User: What surface of chorismate mutase from Hyphomicrobiales does this minibinder cover?

Target: MTVDDRAPRKSPSTCETLADARLAIDALDGEIIDLFAERLAYIRHVVGIKRAAGLPAAIPERVAEVVGNARRNAEQRGLDPELFGPFWEKLVDAAIAEEERLLGG

Starting binder: SSSSSSSRRRFAERMRRIMRREARRRGASSRILRRLDDDFDELIRRLLADPDISDYDFPIAIFMFYLYFFAYYFD

In silico complex, binder last:
Amino acid sequence: MTVDDRAPRKSPSTCETLADARLAIDALDGEIIDLFAERLAYIRHVVGIKRAAGLPAAIPERVAEVVGNARRNAEQRGLDPELFGPFWEKLVDAAIAEEERLLGG
Amino acid sequence: SSSSSSSRRRFAERMRRIMRREARRRGASSRILRRLDDDFDELIRRLLADPDISDYDFPIAIFMFYLYFFAYYFD
């Protein structure tokens, strides 16, 4: 990643060349990865909260809510909920597995 | 493990079907669909062979492939 935080990422409408767009997309992809890493940090943090409250890793009503939110968020932005739903479901399954490992292990 | 690997392959194939349907909707030629399959096969081969890829990383890698492939070939 060659674009740093001091230089704002070009918006889609201000990209005039393919090189402009590629730099912006590469920077954006890094930001997307950062957000997934942050999400995992929250997942790991809540293990302590769940342990103290005697709660299991998987809370079915919350799982359904999270996947539903992902579908709605995608749809509202013109993205395919049939892609984001299954993707988010798998992401949640993996997060639950990590929480179970930390709670039980 | 083999059960984790089987689950990953099933998810990957579900995502492939979804991506191919979207590519067709956007007017992809047979050549572009073949490129999708070839690049996706290579990605999955690498992910399944890498012992450091977690269950959390796996779907994210596929999501990033989707973003990159569609940006390159359709925009």

Reply: A largely hydrophobic, mostly helical patch spanning target Asp29 to Leu40 and Asp80 to Ala97, met by the binder's first and third helices. Every structure and binding outcome here is computed, not measured.

User: Does Y56L/L67F push affinity up or down? Binder Tyr56 hydrogen-bonds to target Phe36's backbone and packs against Leu40, Leu91 and Ala94; binder Leu67 grazes target Ile32.

Reply: Down, by prediction. No reliable pose emerges. Leucine cannot make tyrosine's hydrogen bond, which may contribute.

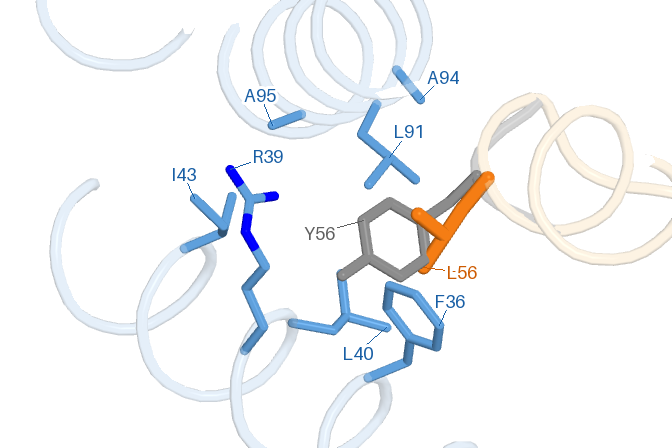
Y56L near target Phe36, Leu40 and Leu91, with the old side chain gray, the new orange and target residues blue. Each close-up shows one of several predicted models, with close polar atoms joined by dashes; some don't hold up in repeat predictions, and the text doesn't count them.

User: Does R8N/M19L enhance affinity? Neither old residue steadily touches the target.

Reply: Yes, predicted affinity rises, making this the best design so far. Binder Asn8 hydrogen-bonds to target Lys90, Leu19 brushes target Leu83, and binder Tyr68 gains packing and a hydrogen bond with target Asp29. Removing a positive charge near Lys90 may help.

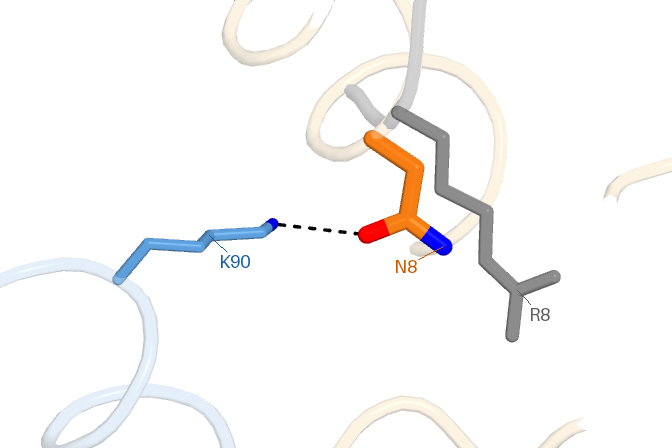
R8N beside target Lys90.

User: How does I18N/I60Y change binding? Binder Ile18 rests on target Leu83 and Pro86, and Ile60 on target Phe36 and Leu91.

Reply: It sharply erodes predicted binding, leaving no dependable pose. Asparagine may be too polar for its patch, or tyrosine too bulky.

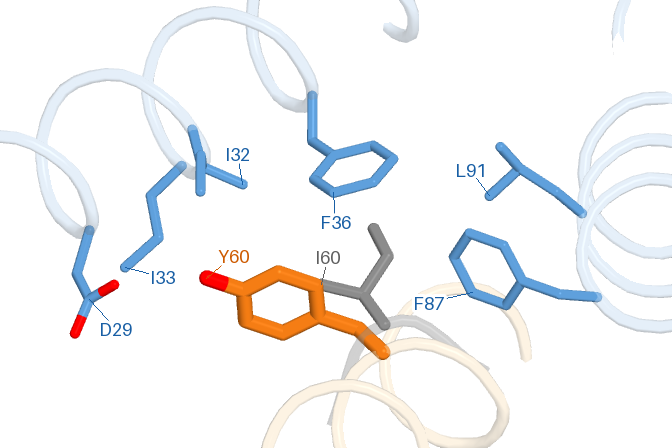
I60Y near target Ile33, Phe36 and Leu91.

User: Does N8D/D55R bind better? Binder Asn8 hydrogen-bonds to target Lys90, and Asp55 skims target Ala94.

Reply: No, predicted binding stays about the same, so neither change is kept. Asp8 forms a salt bridge with Lys90, and Arg55 reaches target Ala97. Perhaps solvent exposure makes these contacts worth little.

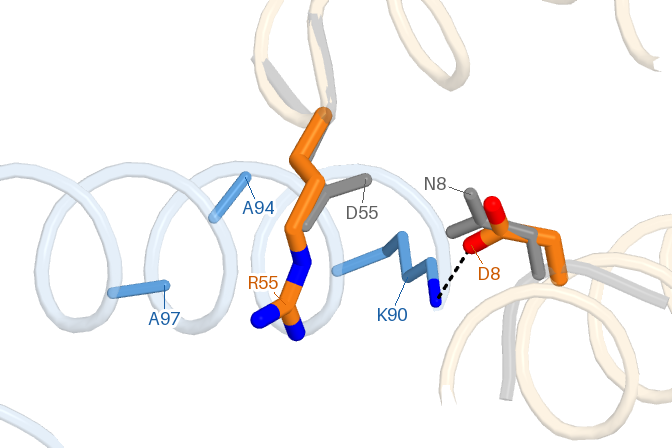
N8D/D55R with target Lys90, Ala94 and Ala97.

User: Is F11R/Y66A likely to hurt? Binder Phe11 packs against target Phe87 and Lys90, and Tyr66 against target Leu83.

Reply: Yes, it is predicted to hurt badly, and the pose becomes uncertain. Both aromatic rings disappear, and arginine may repel Lys90.

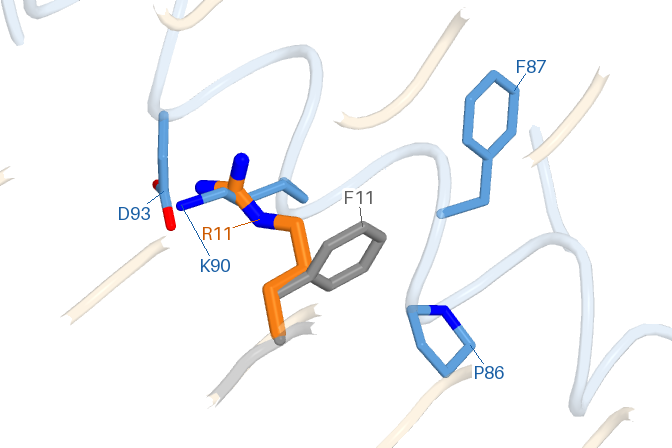
F11R, laid onto the earlier design's pose, near target Phe87 and Lys90.

User: Might F11E/Y68H bind more poorly? It replaces that same Phe11, plus binder Tyr68, which hydrogen-bonds to target Asp29.

Reply: Yes, poorer binding is expected, with no convincing pose. Glutamate complements Lys90's charge, suggesting that covering Phe87 matters more, though the Tyr68 change clouds this.

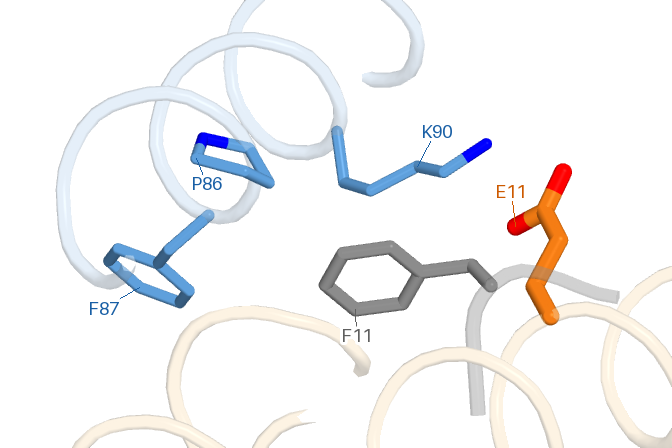
F11E near target Pro86, Phe87 and Lys90.

User: Which way does F11W/M64Q move affinity? Binder Phe11 lies on target Phe87 and Lys90, and Met64 on target Asp29 and Ile33.

Reply: Up, in the predictions, and this becomes the best design so far. Trp11 keeps the packing and hydrogen-bonds to target Pro86's backbone, a plausible source of the gain. Gln64 retains only Ile33. Binder Asp55 settles against target Ala94, while binder Tyr68 leaves Asp29.

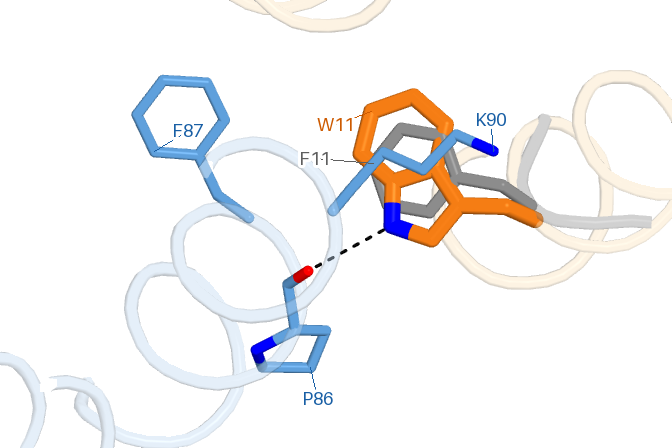
F11W with target Pro86, Phe87 and Lys90.

User: Does Y56N/F58Y improve on that? Binder Tyr56 bonds to target Phe36 and touches Leu40, Leu91, Ala94 and Ala95; binder Phe58 grazes target Lys90.

Reply: No, predicted affinity is greatly diminished, and no trustworthy pose remains. Asparagine is probably too short and polar to replace the ring.

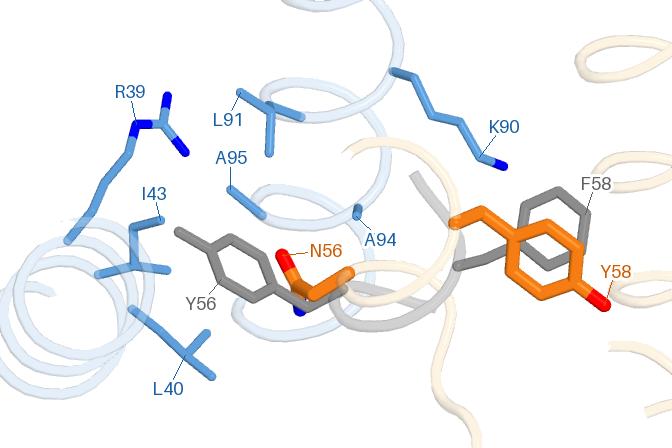
Y56N/F58Y near target Leu40, Lys90 and Leu91.

User: What does W11H/Y56F do? The old residues hydrogen-bond to the target backbone at Pro86 and Phe36, respectively.

Reply: It erodes predicted binding severely. Both bonds vanish. His11 touches only target Lys90, Phe56 trades target Leu91 for Glu98, and binder Ile60 also loses Leu91. Aromatic character alone seems insufficient at one or both positions.

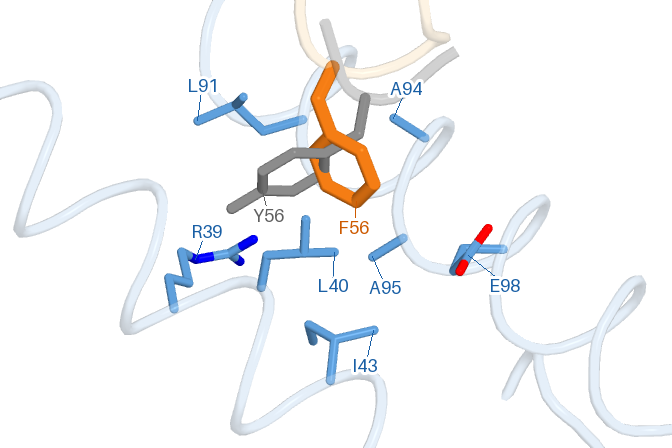
Y56F near target Leu40, Ala94 and Glu98.

User: Does Y56D/Q64K bind better? Binder Tyr56 spans target Phe36, Leu40 and Leu91, and Gln64 leans on target Ile33.

Reply: No, it is modelled to bind far worse, without a credible pose. Placing charges against these hydrophobic residues is probably costly.

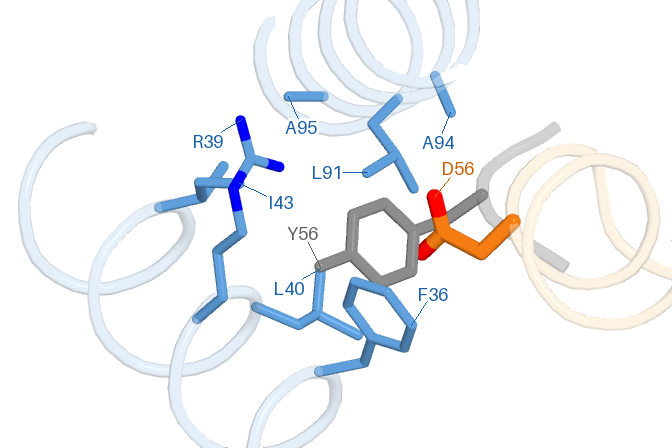
Y56D near target Phe36, Leu40 and Leu91.

User: Would F63Y/Y66W harm the interaction? Binder Phe63 nestles among target Phe36, Phe84 and Phe87, and Tyr66 covers target Leu83.

Reply: Yes, the predicted harm is large. Tyr63 adds target Ile32 and Trp66 adds Phe84, so lost contacts don't explain it. Crowding or a buried hydroxyl might.

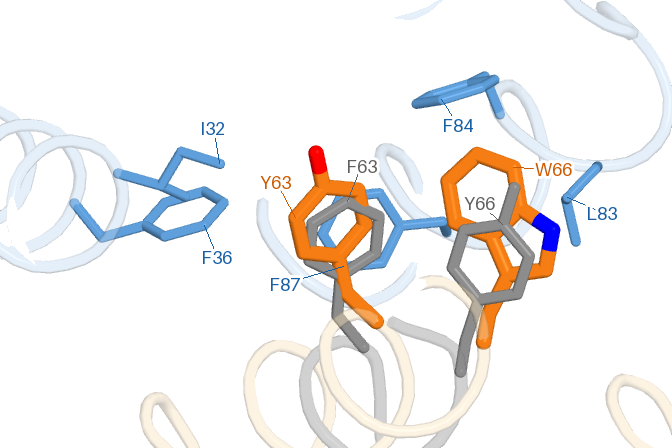
F63Y/Y66W with target Ile32, Leu83, Phe84 and Phe87.

User: Might S4R/P59F weaken binding? Binder Ser4 has no lasting contact, while Pro59 touches target Phe87, Lys90 and Leu91.

Reply: No, it is expected to bind far better and becomes the best design so far. Phe59 keeps those contacts and reaches target Phe36. Binder Met15 and Tyr66 gain Phe87 and binder Tyr56 packs against Phe36, though binder Ile60 loses Leu91. Arg4 makes no steady contact, so the ring filling hydrophobic space is the likelier cause.

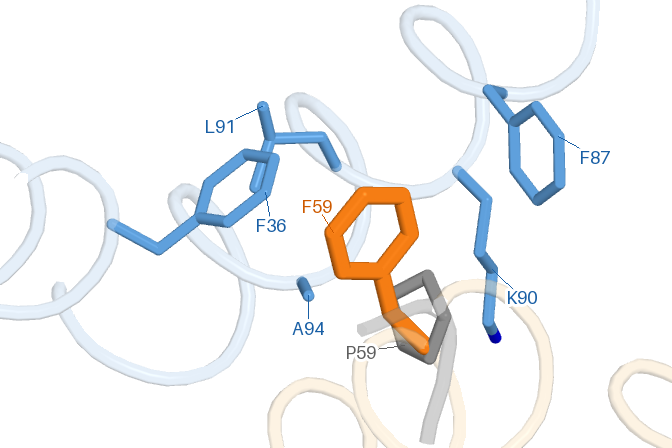
P59F among target Phe36, Phe87, Lys90 and Leu91.

User: Does R14Y/Y56Q raise or lower affinity? Binder Arg14 touches target Pro86 and forms a salt bridge with Glu89; binder Tyr56 still bonds to target Phe36.

Reply: It lowers predicted affinity. Tyr14 keeps Pro86 but loses the salt bridge, and Gln56 touches only target Leu40. Either loss could be responsible.

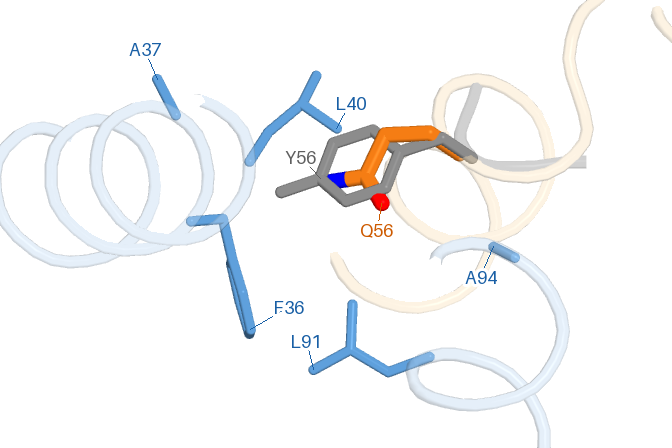
Y56Q near target Phe36, Leu40 and Leu91.

User: Does R21Q/I60Q beat the best design so far? Binder Arg21 brushes target Glu82, and Ile60 sits on target Phe36.

Reply: No, computed affinity is diminished. Gln21 has no regular partner, and Gln60 shifts to target Ile33. New salt bridges, from binder Arg25 to target Asp80 and binder Asp55 to target Lys90, apparently cannot offset the lost hydrophobic packing.

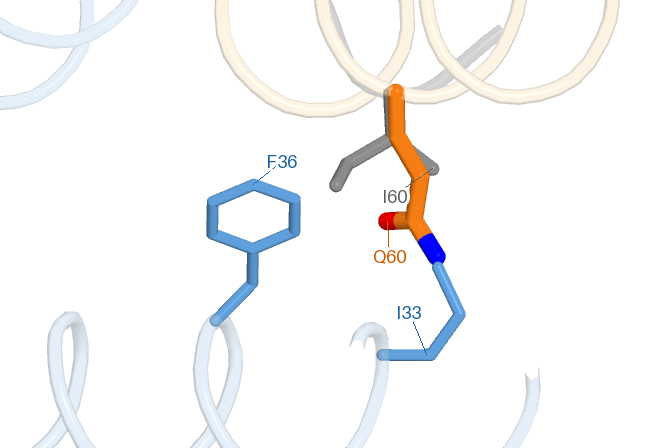
I60Q beside target Ile33 and Phe36.

User: How does F58H/L67R affect binding? Binder Phe58 and Leu67 only skim target Lys90 and Asp29, respectively.

Reply: It erodes predicted binding. His58 still skims Lys90, and Arg67 gains packing and a salt bridge with Asp29. The contacts leave the decline unexplained.

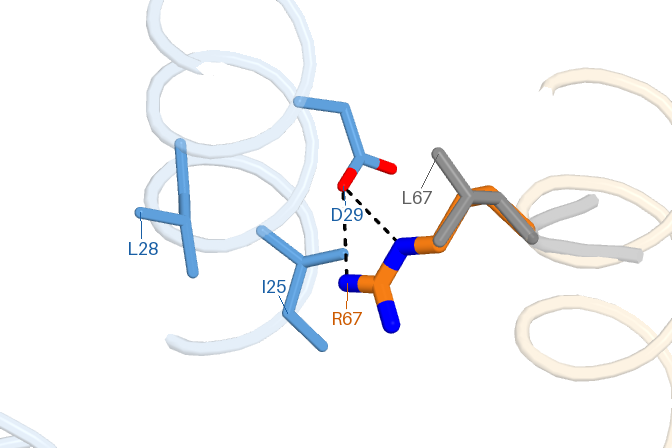
L67R near target Ile25, Leu28 and Asp29.

User: Does Q64R/L67G bind better? Binder Gln64 meets target Ile33, and Leu67 grazes target Asp29.

Reply: No, it is predicted to bind worse. Arg64 keeps Ile33, while Gly67 has no steady contact. Glycine may loosen the binder's helix.

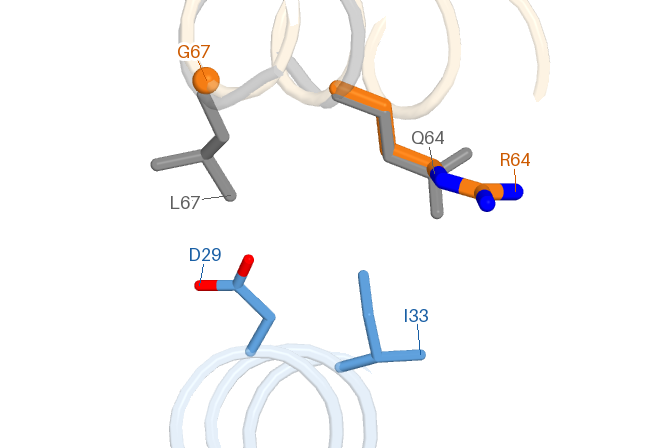
Q64R/L67G near target Asp29 and Ile33.

User: Is Q64G/Y66F likely to hurt? Binder Gln64 touches target Ile33, and Tyr66 covers target Leu83 and Phe87.

Reply: Yes, predicted binding falls steeply, with no settled pose. Glycine gives up a side chain and may destabilize the helix, though the missing hydroxyl could also matter.

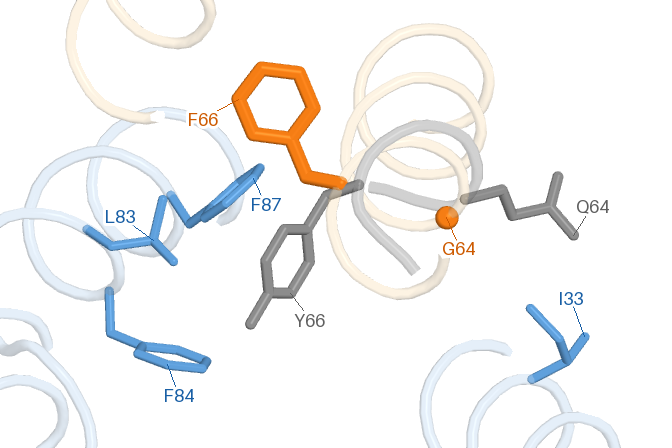
Q64G/Y66F near target Ile33, Leu83 and Phe87.

User: Which mutant is best overall?

Reply: The one carrying S4R/R8N/F11W/M19L/P59F/M64Q, which has a confidently modelled interface and is predicted to bind far better than the start.

Final binder: SSSRSSSNRRWAERMRRILRREARRRGASSRILRRLDDDFDELIRRLLADPDISDYDFFIAIFQFYLYFFAYYFD

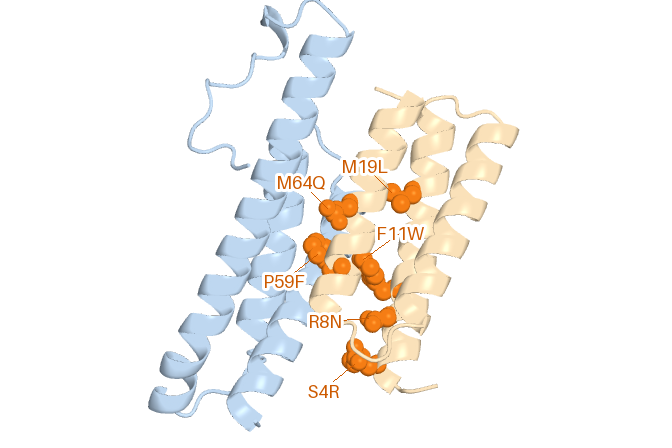
The final complex, with the target pale blue, the binder pale orange and changed side chains as orange spheres.

User: What does this target want from a binder?

Reply: Changes come in pairs, so individual credit is inferred. The predictions favor hydrophobic cover over target Phe36, Phe87 and Leu91, supplied by binder Phe59, Phe63 and Ile60, with binder Ile18 and Tyr66 over target Leu83. They also favor rings that both pack and donate a hydrogen bond to the target backbone: binder Trp11 to Pro86, and binder Tyr56 to Phe36. At the rim, they favor binder Arg14 facing target Glu89, Asn8 facing Lys90 and Gln64 on Ile33.

Predicted binding suffers in mutants that replace Tyr56, put charge at binder position 11, make 18 or 60 polar, enlarge 63 and 66 together, or put glycine at 64 or 67. Extra salt bridges appear to be no substitute for well-fitted hydrophobic packing.